Substitutions in a Nanobody Directed at a Phage Tail Protein

The starting design was a 115-residue nanobody (VHH) for which the model found no reliable placement on its target, a phage tail protein. All structures and binding outcomes here were computed, not measured.

Target: MEAREREWRDAAVTAVLWLRERHRDEQDLQRSTTLTQDQFTELLTYLQQLRDWPQSEAFPAIEQRPVAPPWIAEQTQ

Starting design: QVQLVESGGGLVQAGGSLRLSCAASGFTVSNYLMAWYRQAPGKEREWVAAISSGGGITKYADSVKGRFTISRDNAKNTVYLQMNSLKPEDTAVYYCYVFAAEDYWGQGTQVTVSA

Predicted starting complex, target first:
Amino acid sequence: MEAREREWRDAAVTAVLWLRERHRDEQDLQRSTTLTQDQFTELLTYLQQLRDWPQSEAFPAIEQRPVAPPWIAEQTQ
Amino acid sequence: QVQLVESGGGLVQAGGSLRLSCAASGFTVSNYLMAWYRQAPGKEREWVAAISSGGGITKYADSVKGRFTISRDNAKNTVYLQMNSLKPEDTAVYYCYVFAAEDYWGQGTQVTVSA
Repeated sequence: MEAREREWRDAAVTAVLWLRERHRDEQDLQRSTTLTQDQFTELLTYLQQLRDWPQSEAFPAIEQRPVAPPWIAEQTQ
Repeated sequence: QVQLVESGGGLVQAGGSLRLSCAASGFTVSNYLMAWYRQAPGKEREWVAAISSGGGITKYADSVKGRFTISRDNAKNTVYLQMNSLKPEDTAVYYCYVFAAEDYWGQGTQVTVSA
């Protein structure tokens, strides 16, 4: 169902958005960042895919969901 | 033009309650994921609570679960954070946030919880 899949997308964003905010705060505070530049690029790409998911032709097919970078699980624990 | 304006912050004693409001303009709050963040001096900004665009899912950081409630009033285009059982460690600037075509942040409202 489209409404259920939109809620999934919103939950997926909520799970990882803090990583983007931490990275930006670390940069603004001139600290060493926790994510590498490559990881941060992957994160931003994933967030944009999630942002665009409800307008995709594949929406709401679960098999076609944007795929999280695999390293995200290490950060969310 | 998208704007988020927080209000309802202030000084409160530990154990007290506050209700924060985020009045939105330039978009309809029920079409977007909305969230509250907070930042204490010298600390990283941290996520506090989120409400899904459909309103069926609310999520909370572990540090505030059971004490804070996010809600919205679609008629007023406003999102709320009800904060109960406040602790000194809840002292921070609280920011409203919307996940839209771009990220939009409010200017923040100060919450100070005295022992």

Residues are numbered sequentially along each chain, not by an antibody scheme. All substitutions were in the binder, and each mutant was compared with the parent, the best design up to that point.

1. G56S+E102D altered CDR2 and CDR3, neither of which yet had definable contacts. The mutant behaved as an improved binder in the prediction. Ser56 hydrogen-bonded to target Glu7, while Asp102 grazed target Arg51. A hydroxyl suits a carboxylate partner and may have helped settle the pose. This mutant became the parent.

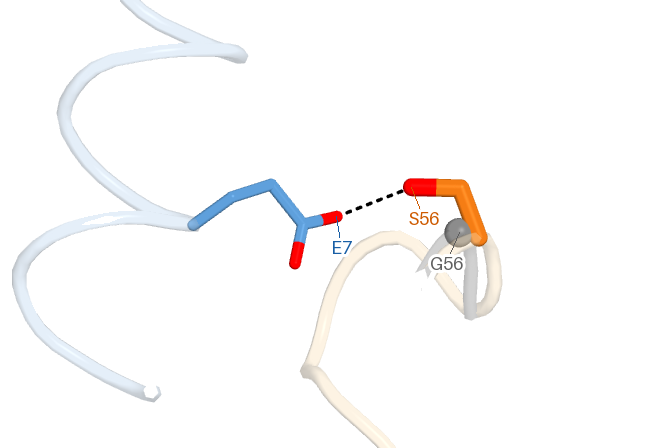
G56S beside target Glu7, with the old side chain gray, the new one orange and target residues blue. Dashes in these pictures mark polar contacts in a single prediction; a bond that most other predictions lack is treated as absent in the text.

2. Y32Q+S53Y+G54S replaced CDR1 Tyr32, which had no steady contact, and CDR2 Ser53 and Gly54, which hydrogen-bonded to target Asp10 and Glu7, respectively. The combination seemed to enhance predicted affinity greatly and was carried forward. Tyr53 kept a backbone bond to Asp10 and packed against target Arg6 and Glu7, Ser54 bonded to Glu7, and Gln32 brushed Arg6. Binder Glu44, Arg45 and Ala50 also gained packing. The ring probably helped by covering the nonpolar stems of charged side chains.

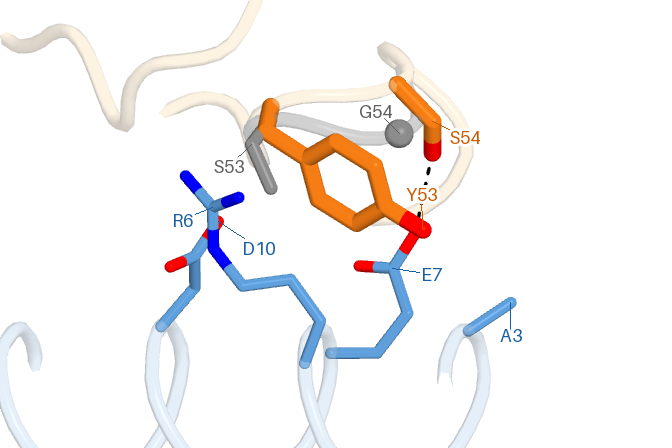
S53Y and G54S with target Arg6, Glu7 and Asp10.

3. Y53N+Y97M+F99Y replaced that ring and two in CDR3: Tyr97, which lay against target Leu17, and Phe99, which lay against target Arg9, Val13 and Arg51. The substitutions were expected to lower affinity sharply. No reliable pose remained, perhaps because packing was disturbed in both loops at once.

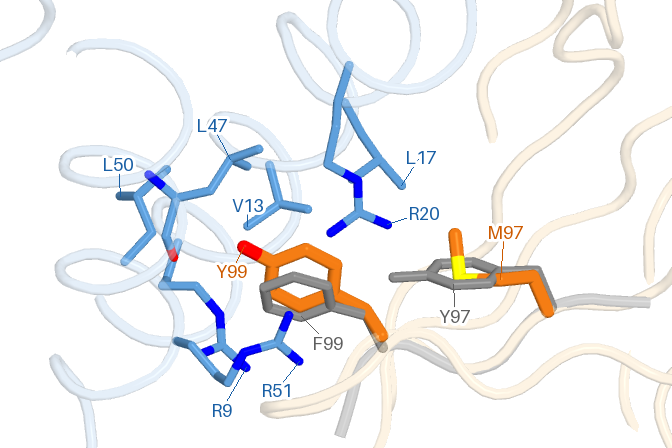
F99Y and Y97M, overlaid on the parent's pose, near target Val13, Leu17 and Arg51.

4. S52H+S56A+D103N changed two serines bonded to target Glu7 and a CDR3 aspartate salt-bridged to target Arg20 and Arg51. It left the nanobody a much weaker predicted binder, with no settled placement. Alanine cannot replace a hydroxyl, histidine is bulkier, and asparagine lacks the charge, so any of the three could have contributed.

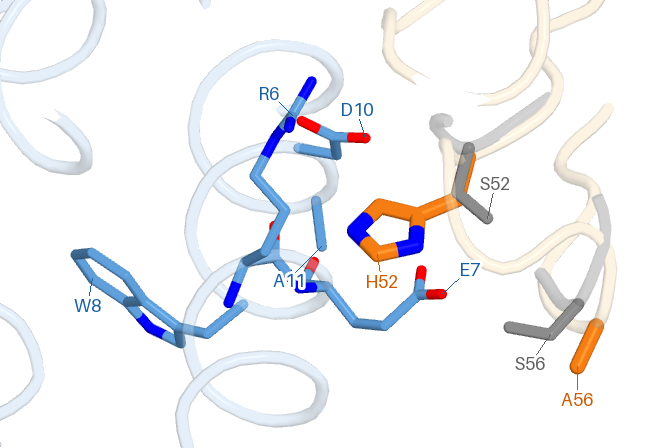
S52H and S56A, overlaid on the parent's pose, near target Glu7 and Asp10.

5. S56G+F99L removed one hydroxyl bonded to target Glu7 and the ring lying on target Val13. The computed verdict was greatly reduced binding. The model could no longer place the binder with confidence. Leucine is hydrophobic but may not fill the space of a flat ring, and glycine may have loosened CDR2.

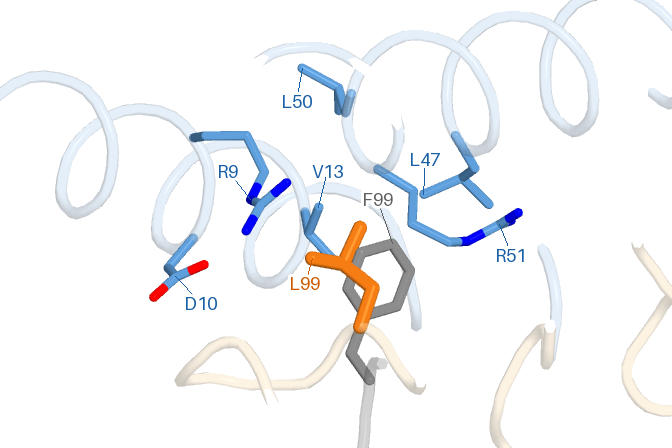
F99L near target Arg9, Val13 and Arg51.

6. Y53S+I57P+Y97F changed Tyr53, packed on target Arg6 and Glu7; Ile57, packed on Glu7; and Tyr97, packed on target Leu17. The mutant was predicted to bind far less strongly than the parent. Pro57 and Phe97 kept their contacts, but Ser53 offered only hydrogen bonds to target Asp10, and binder Asn31, Glu44 and Ala50 lost contacts. The missing ring was a plausible cause, although proline could also have strained the loop.

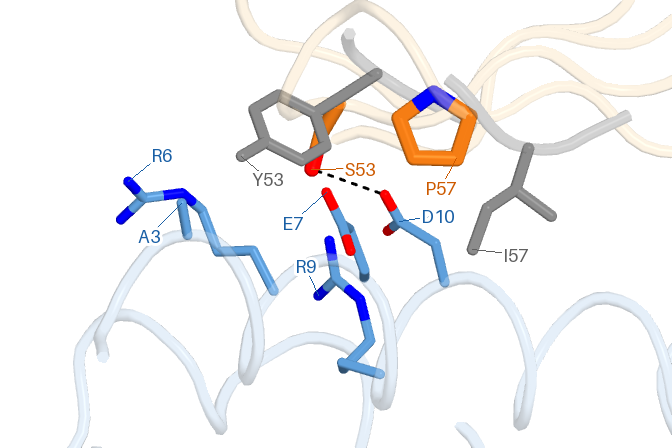
Y53S and I57P with target Arg6, Glu7 and Asp10.

7. Y53G+A101P replaced the same CDR2 ring and an alanine that only skimmed target Arg51. In the model, the mutant behaved as a severely compromised binder and had no dependable pose. Glycine offers no side chain for packing, and proline may have distorted CDR3.

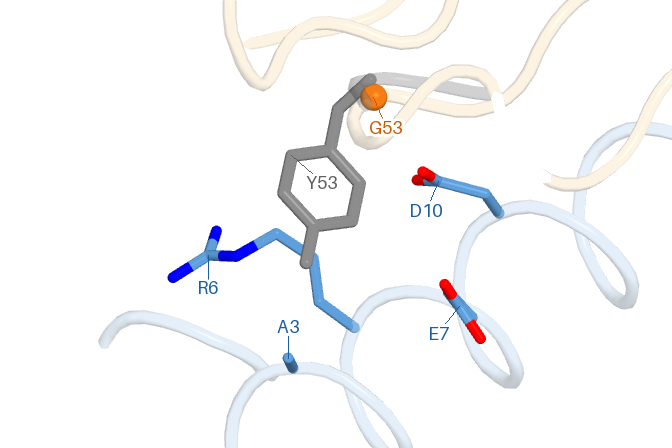
Y53G near target Arg6, Glu7 and Asp10.

8. Y97M+F99G replaced the two CDR3 rings covering target Val13 and Leu17. The pair seemed to diminish predicted affinity drastically. The binder lost its defined position, probably because glycine left a gap over this nonpolar patch.

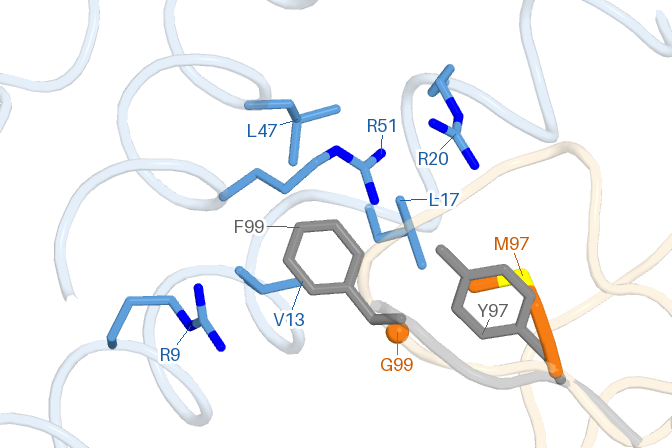
F99G and Y97M, overlaid on the parent's pose, near target Val13 and Leu17.

9. N31D+Y97H+A101Q changed CDR1 Asn31, whose backbone bonded to target Arg6, along with Tyr97 on target Leu17 and Ala101 near target Arg51. The set was expected to raise affinity and was adopted. Asp31 kept the backbone bond, His97 and Gln101 made only light contacts, and Phe99 extended its packing to Leu17. Binder Arg45, however, lost salt bridges to target Glu21 and Asp25. A better-seated Phe99, or the new negative charge near Arg6, may have outweighed that loss.

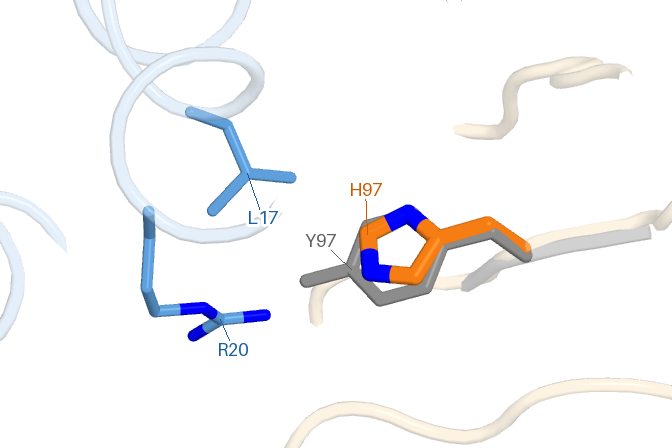
Y97H beside target Leu17 and Arg20.

10. I57M+D103V replaced the isoleucine against target Glu7 and the aspartate bridging target Arg20 and Arg51. It left the nanobody a far weaker binder by prediction. Met57 packed on target Ala11 instead, Val103 hardly reached Arg20, and Phe99 lost Leu17. Valine cannot pair with arginine, making the lost salt bridges the likelier explanation.

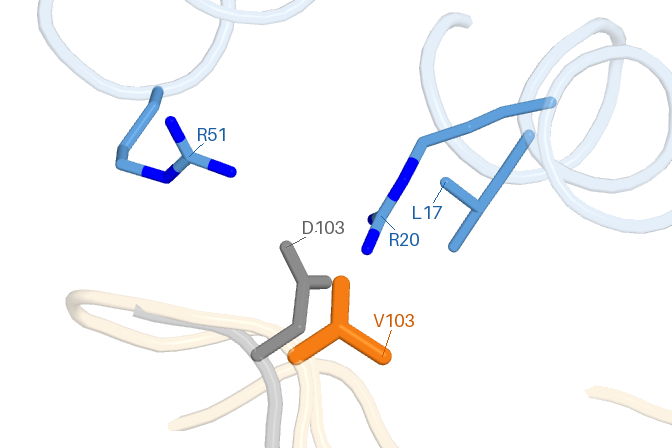
D103V with target Arg20 and Arg51.

11. L33K+S52E changed CDR1 Leu33, packed against target Asp10 and Val13, and Ser52, bonded to target Glu7. The modelled verdict was much reduced binding, and no credible pose emerged. Lysine presumably put a charge against Val13, while glutamate replaced a hydrogen-bond donor with a like charge beside Glu7.

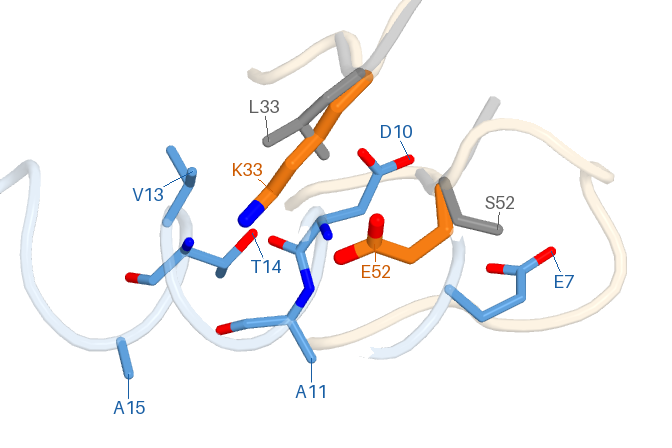
L33K and S52E, overlaid on the parent's pose, near target Glu7, Asp10 and Val13.

12. I57T+D102S+D103S replaced Ile57 on target Glu7, Asp102, whose backbone by now bonded to target Arg51, and the salt-bridging Asp103. Computed binding was far weaker than the parent's. Thr57 hydrogen-bonded to Glu7, Ser103 to target Arg20 and the Gln101 backbone to Arg51, which Ser102 scarcely touched. Neutral hydrogen bonds apparently could not replace charge pairing at these arginines.

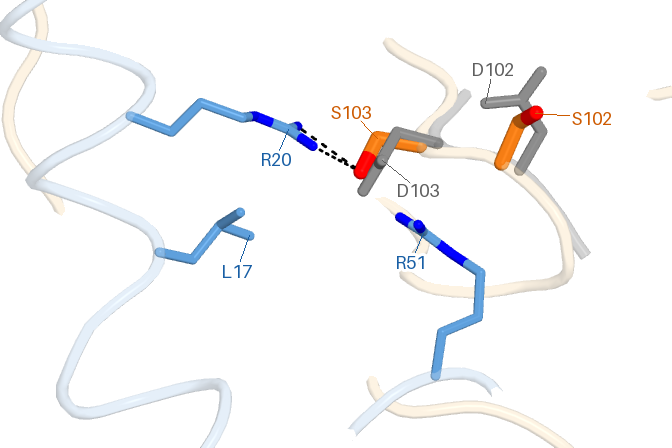
D103S and D102S with target Arg20 and Arg51.

13. Y53R+F99S+D102Y replaced the ring on target Arg6 and Glu7, the ring on target Val13 and Leu17, and the aspartate bonded to target Arg51. The mutant behaved as a badly compromised binder in the calculation, without a trustworthy pose. Arg53 may have been repelled by Arg6, and serine was probably too small and polar for the nonpolar patch.

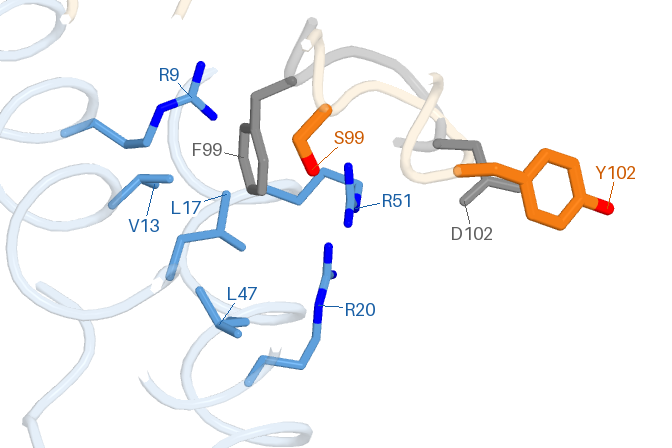
F99S and D102Y, overlaid on the parent's pose, near target Val13, Leu17 and Arg51.

14. F99W+D103Q altered the CDR3 ring and its neighboring aspartate, both in contact with target Arg51. The pair seemed to diminish modelled affinity greatly, and the placement became uncertain. Tryptophan may have been too large, but the simultaneous loss of charge prevented a separate judgment.

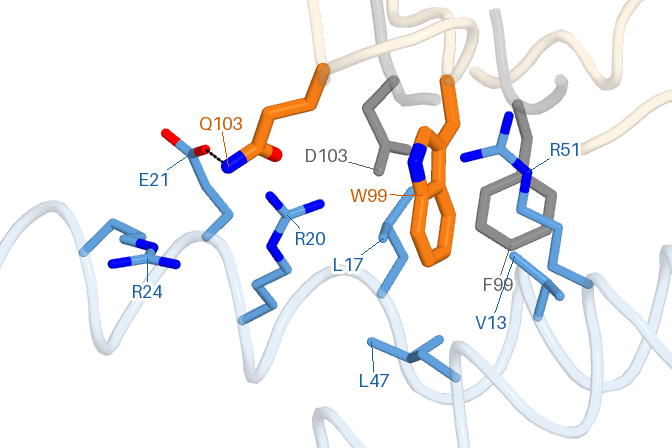
F99W and D103Q near target Leu17, Arg20 and Arg51.

15. S52R+Y53N+D103Y changed two CDR2 residues touching target Glu7 and the aspartate paired with target Arg20 and Arg51. The substitutions were expected to lower affinity steeply. No convincing pose was found. Although arginine complements Glu7 in charge, it may not have fitted in place of serine, and both the CDR2 ring and the CDR3 salt bridges were forfeited.

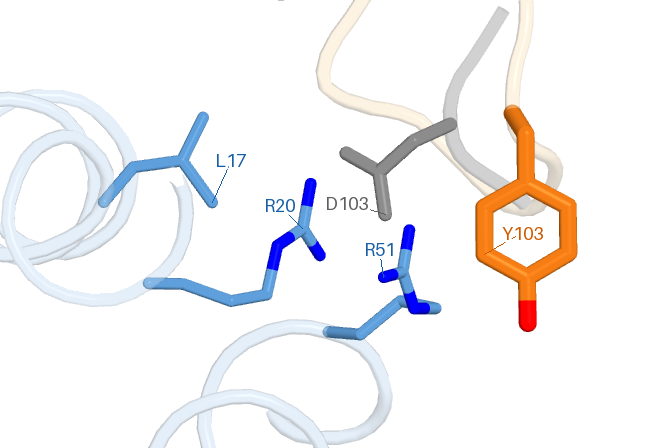
D103Y, overlaid on the parent's pose, near target Arg20 and Arg51.

16. Y53W+K59I+D102S replaced Tyr53 on target Arg6 and Glu7, CDR2 Lys59, which grazed target Ala11 and Thr14, and Asp102, bonded to target Arg51. It left the nanobody a much weaker predicted binder. Trp53 kept the tyrosine's contacts and added target Ala3, Ile59 packed on Thr14, and Ser102 had no steady partner. Extra packing was apparently not enough, though the contacts did not fully explain so large a drop.

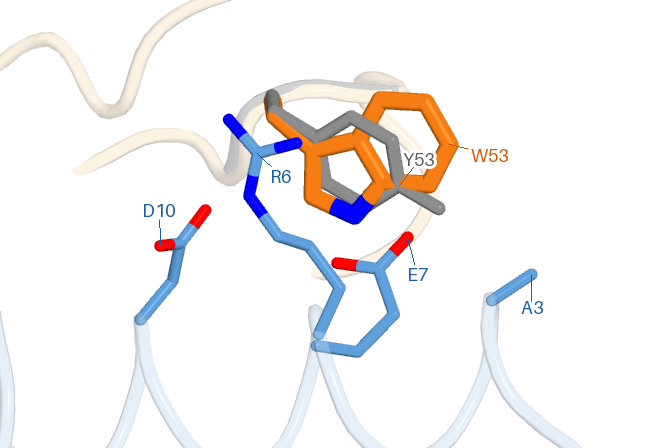
Y53W with target Ala3, Arg6, Glu7 and Asp10.

17. T28S+I57D changed CDR1 Thr28, which had no lasting target contact, and Ile57, packed against target Glu7. The predicted verdict was improved binding, and the mutant became the parent. Ser28 likewise made no steady contact, while Asp57 lay close to the like-charged Glu7. That arrangement is normally unfavorable, and the contacts did not explain the gain.

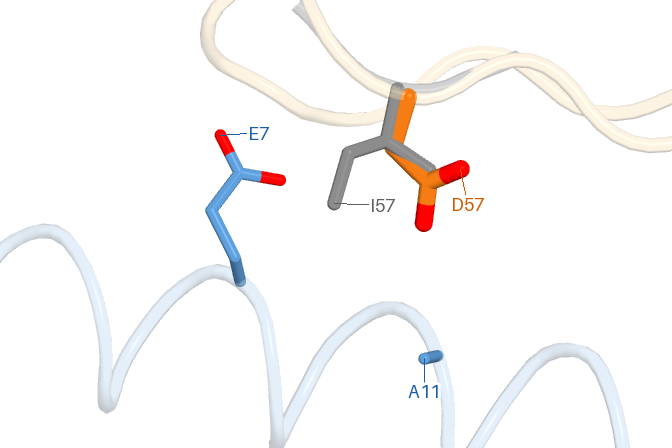
I57D beside target Glu7 and Ala11.

18. S56Y+D102E replaced the serine bonded to target Glu7 and the aspartate whose backbone bonded to target Arg51. The mutant was predicted to bind about as strongly as the parent, which was retained. Tyr56 made no consistent contact, and Glu102 only brushed Arg51. Both hydrogen bonds thus appeared dispensable in this background, perhaps because Ser52 and Ser54 could still serve Glu7 and position 102 remained acidic.

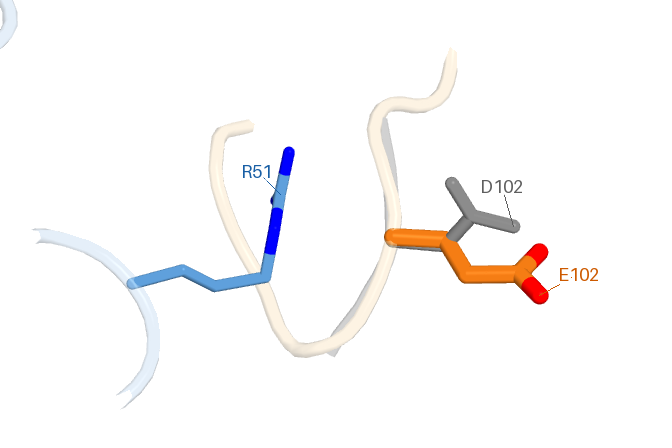
D102E beside target Arg51.

The best design was mutant 17, which carried T28S+N31D+Y32Q+S53Y+G54S+G56S+I57D+Y97H+A101Q+E102D. It had a confidently modelled interface and was predicted to bind far better than the starting design.

Final design: QVQLVESGGGLVQAGGSLRLSCAASGFSVSDQLMAWYRQAPGKEREWVAAISYSGSDTKYADSVKGRFTISRDNAKNTVYLQMNSLKPEDTAVYYCHVFAQDDYWGQGTQVTVSA

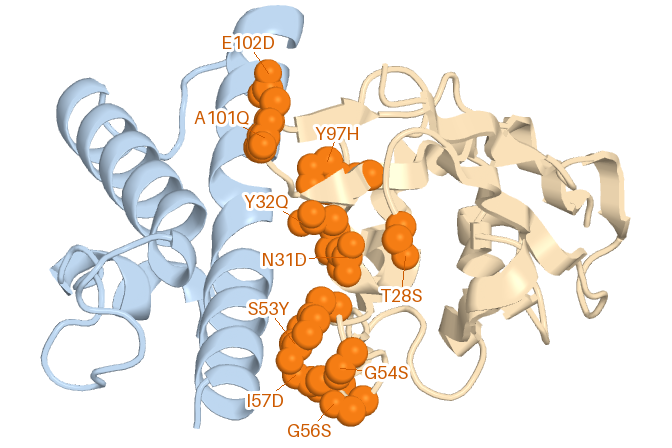
The final complex, with the target pale blue, the binder pale orange and side chains differing from the start as orange spheres.

The predictions favored a binder that matched this largely helical site section by section. In CDR2, they favored Tyr53 against target Arg6 and Glu7, with small hydrogen-bond donors at 52 and 54 facing Glu7. Over target Val13 they favored the hydrophobic Leu33 and Phe99, the latter also reaching Leu17. At target Arg20 and Arg51 they favored negative charge, above all Asp103, with aspartate or glutamate at 102. Framework residues, never varied, completed the interface: Tyr37 on target Trp18, Trp47 on Thr14, Trp105 on Glu21, and Glu44 paired with Arg31.

Binder positions 56, 57 and 97 allowed more latitude. The changes to avoid were replacing Tyr53 or Phe99, even with other aromatics, neutralizing Asp102 or Asp103, and putting bulk at 52 or charge at 33. Because every mutant combined substitutions, these preferences were inferred from grouped changes, and none was established for a single residue alone.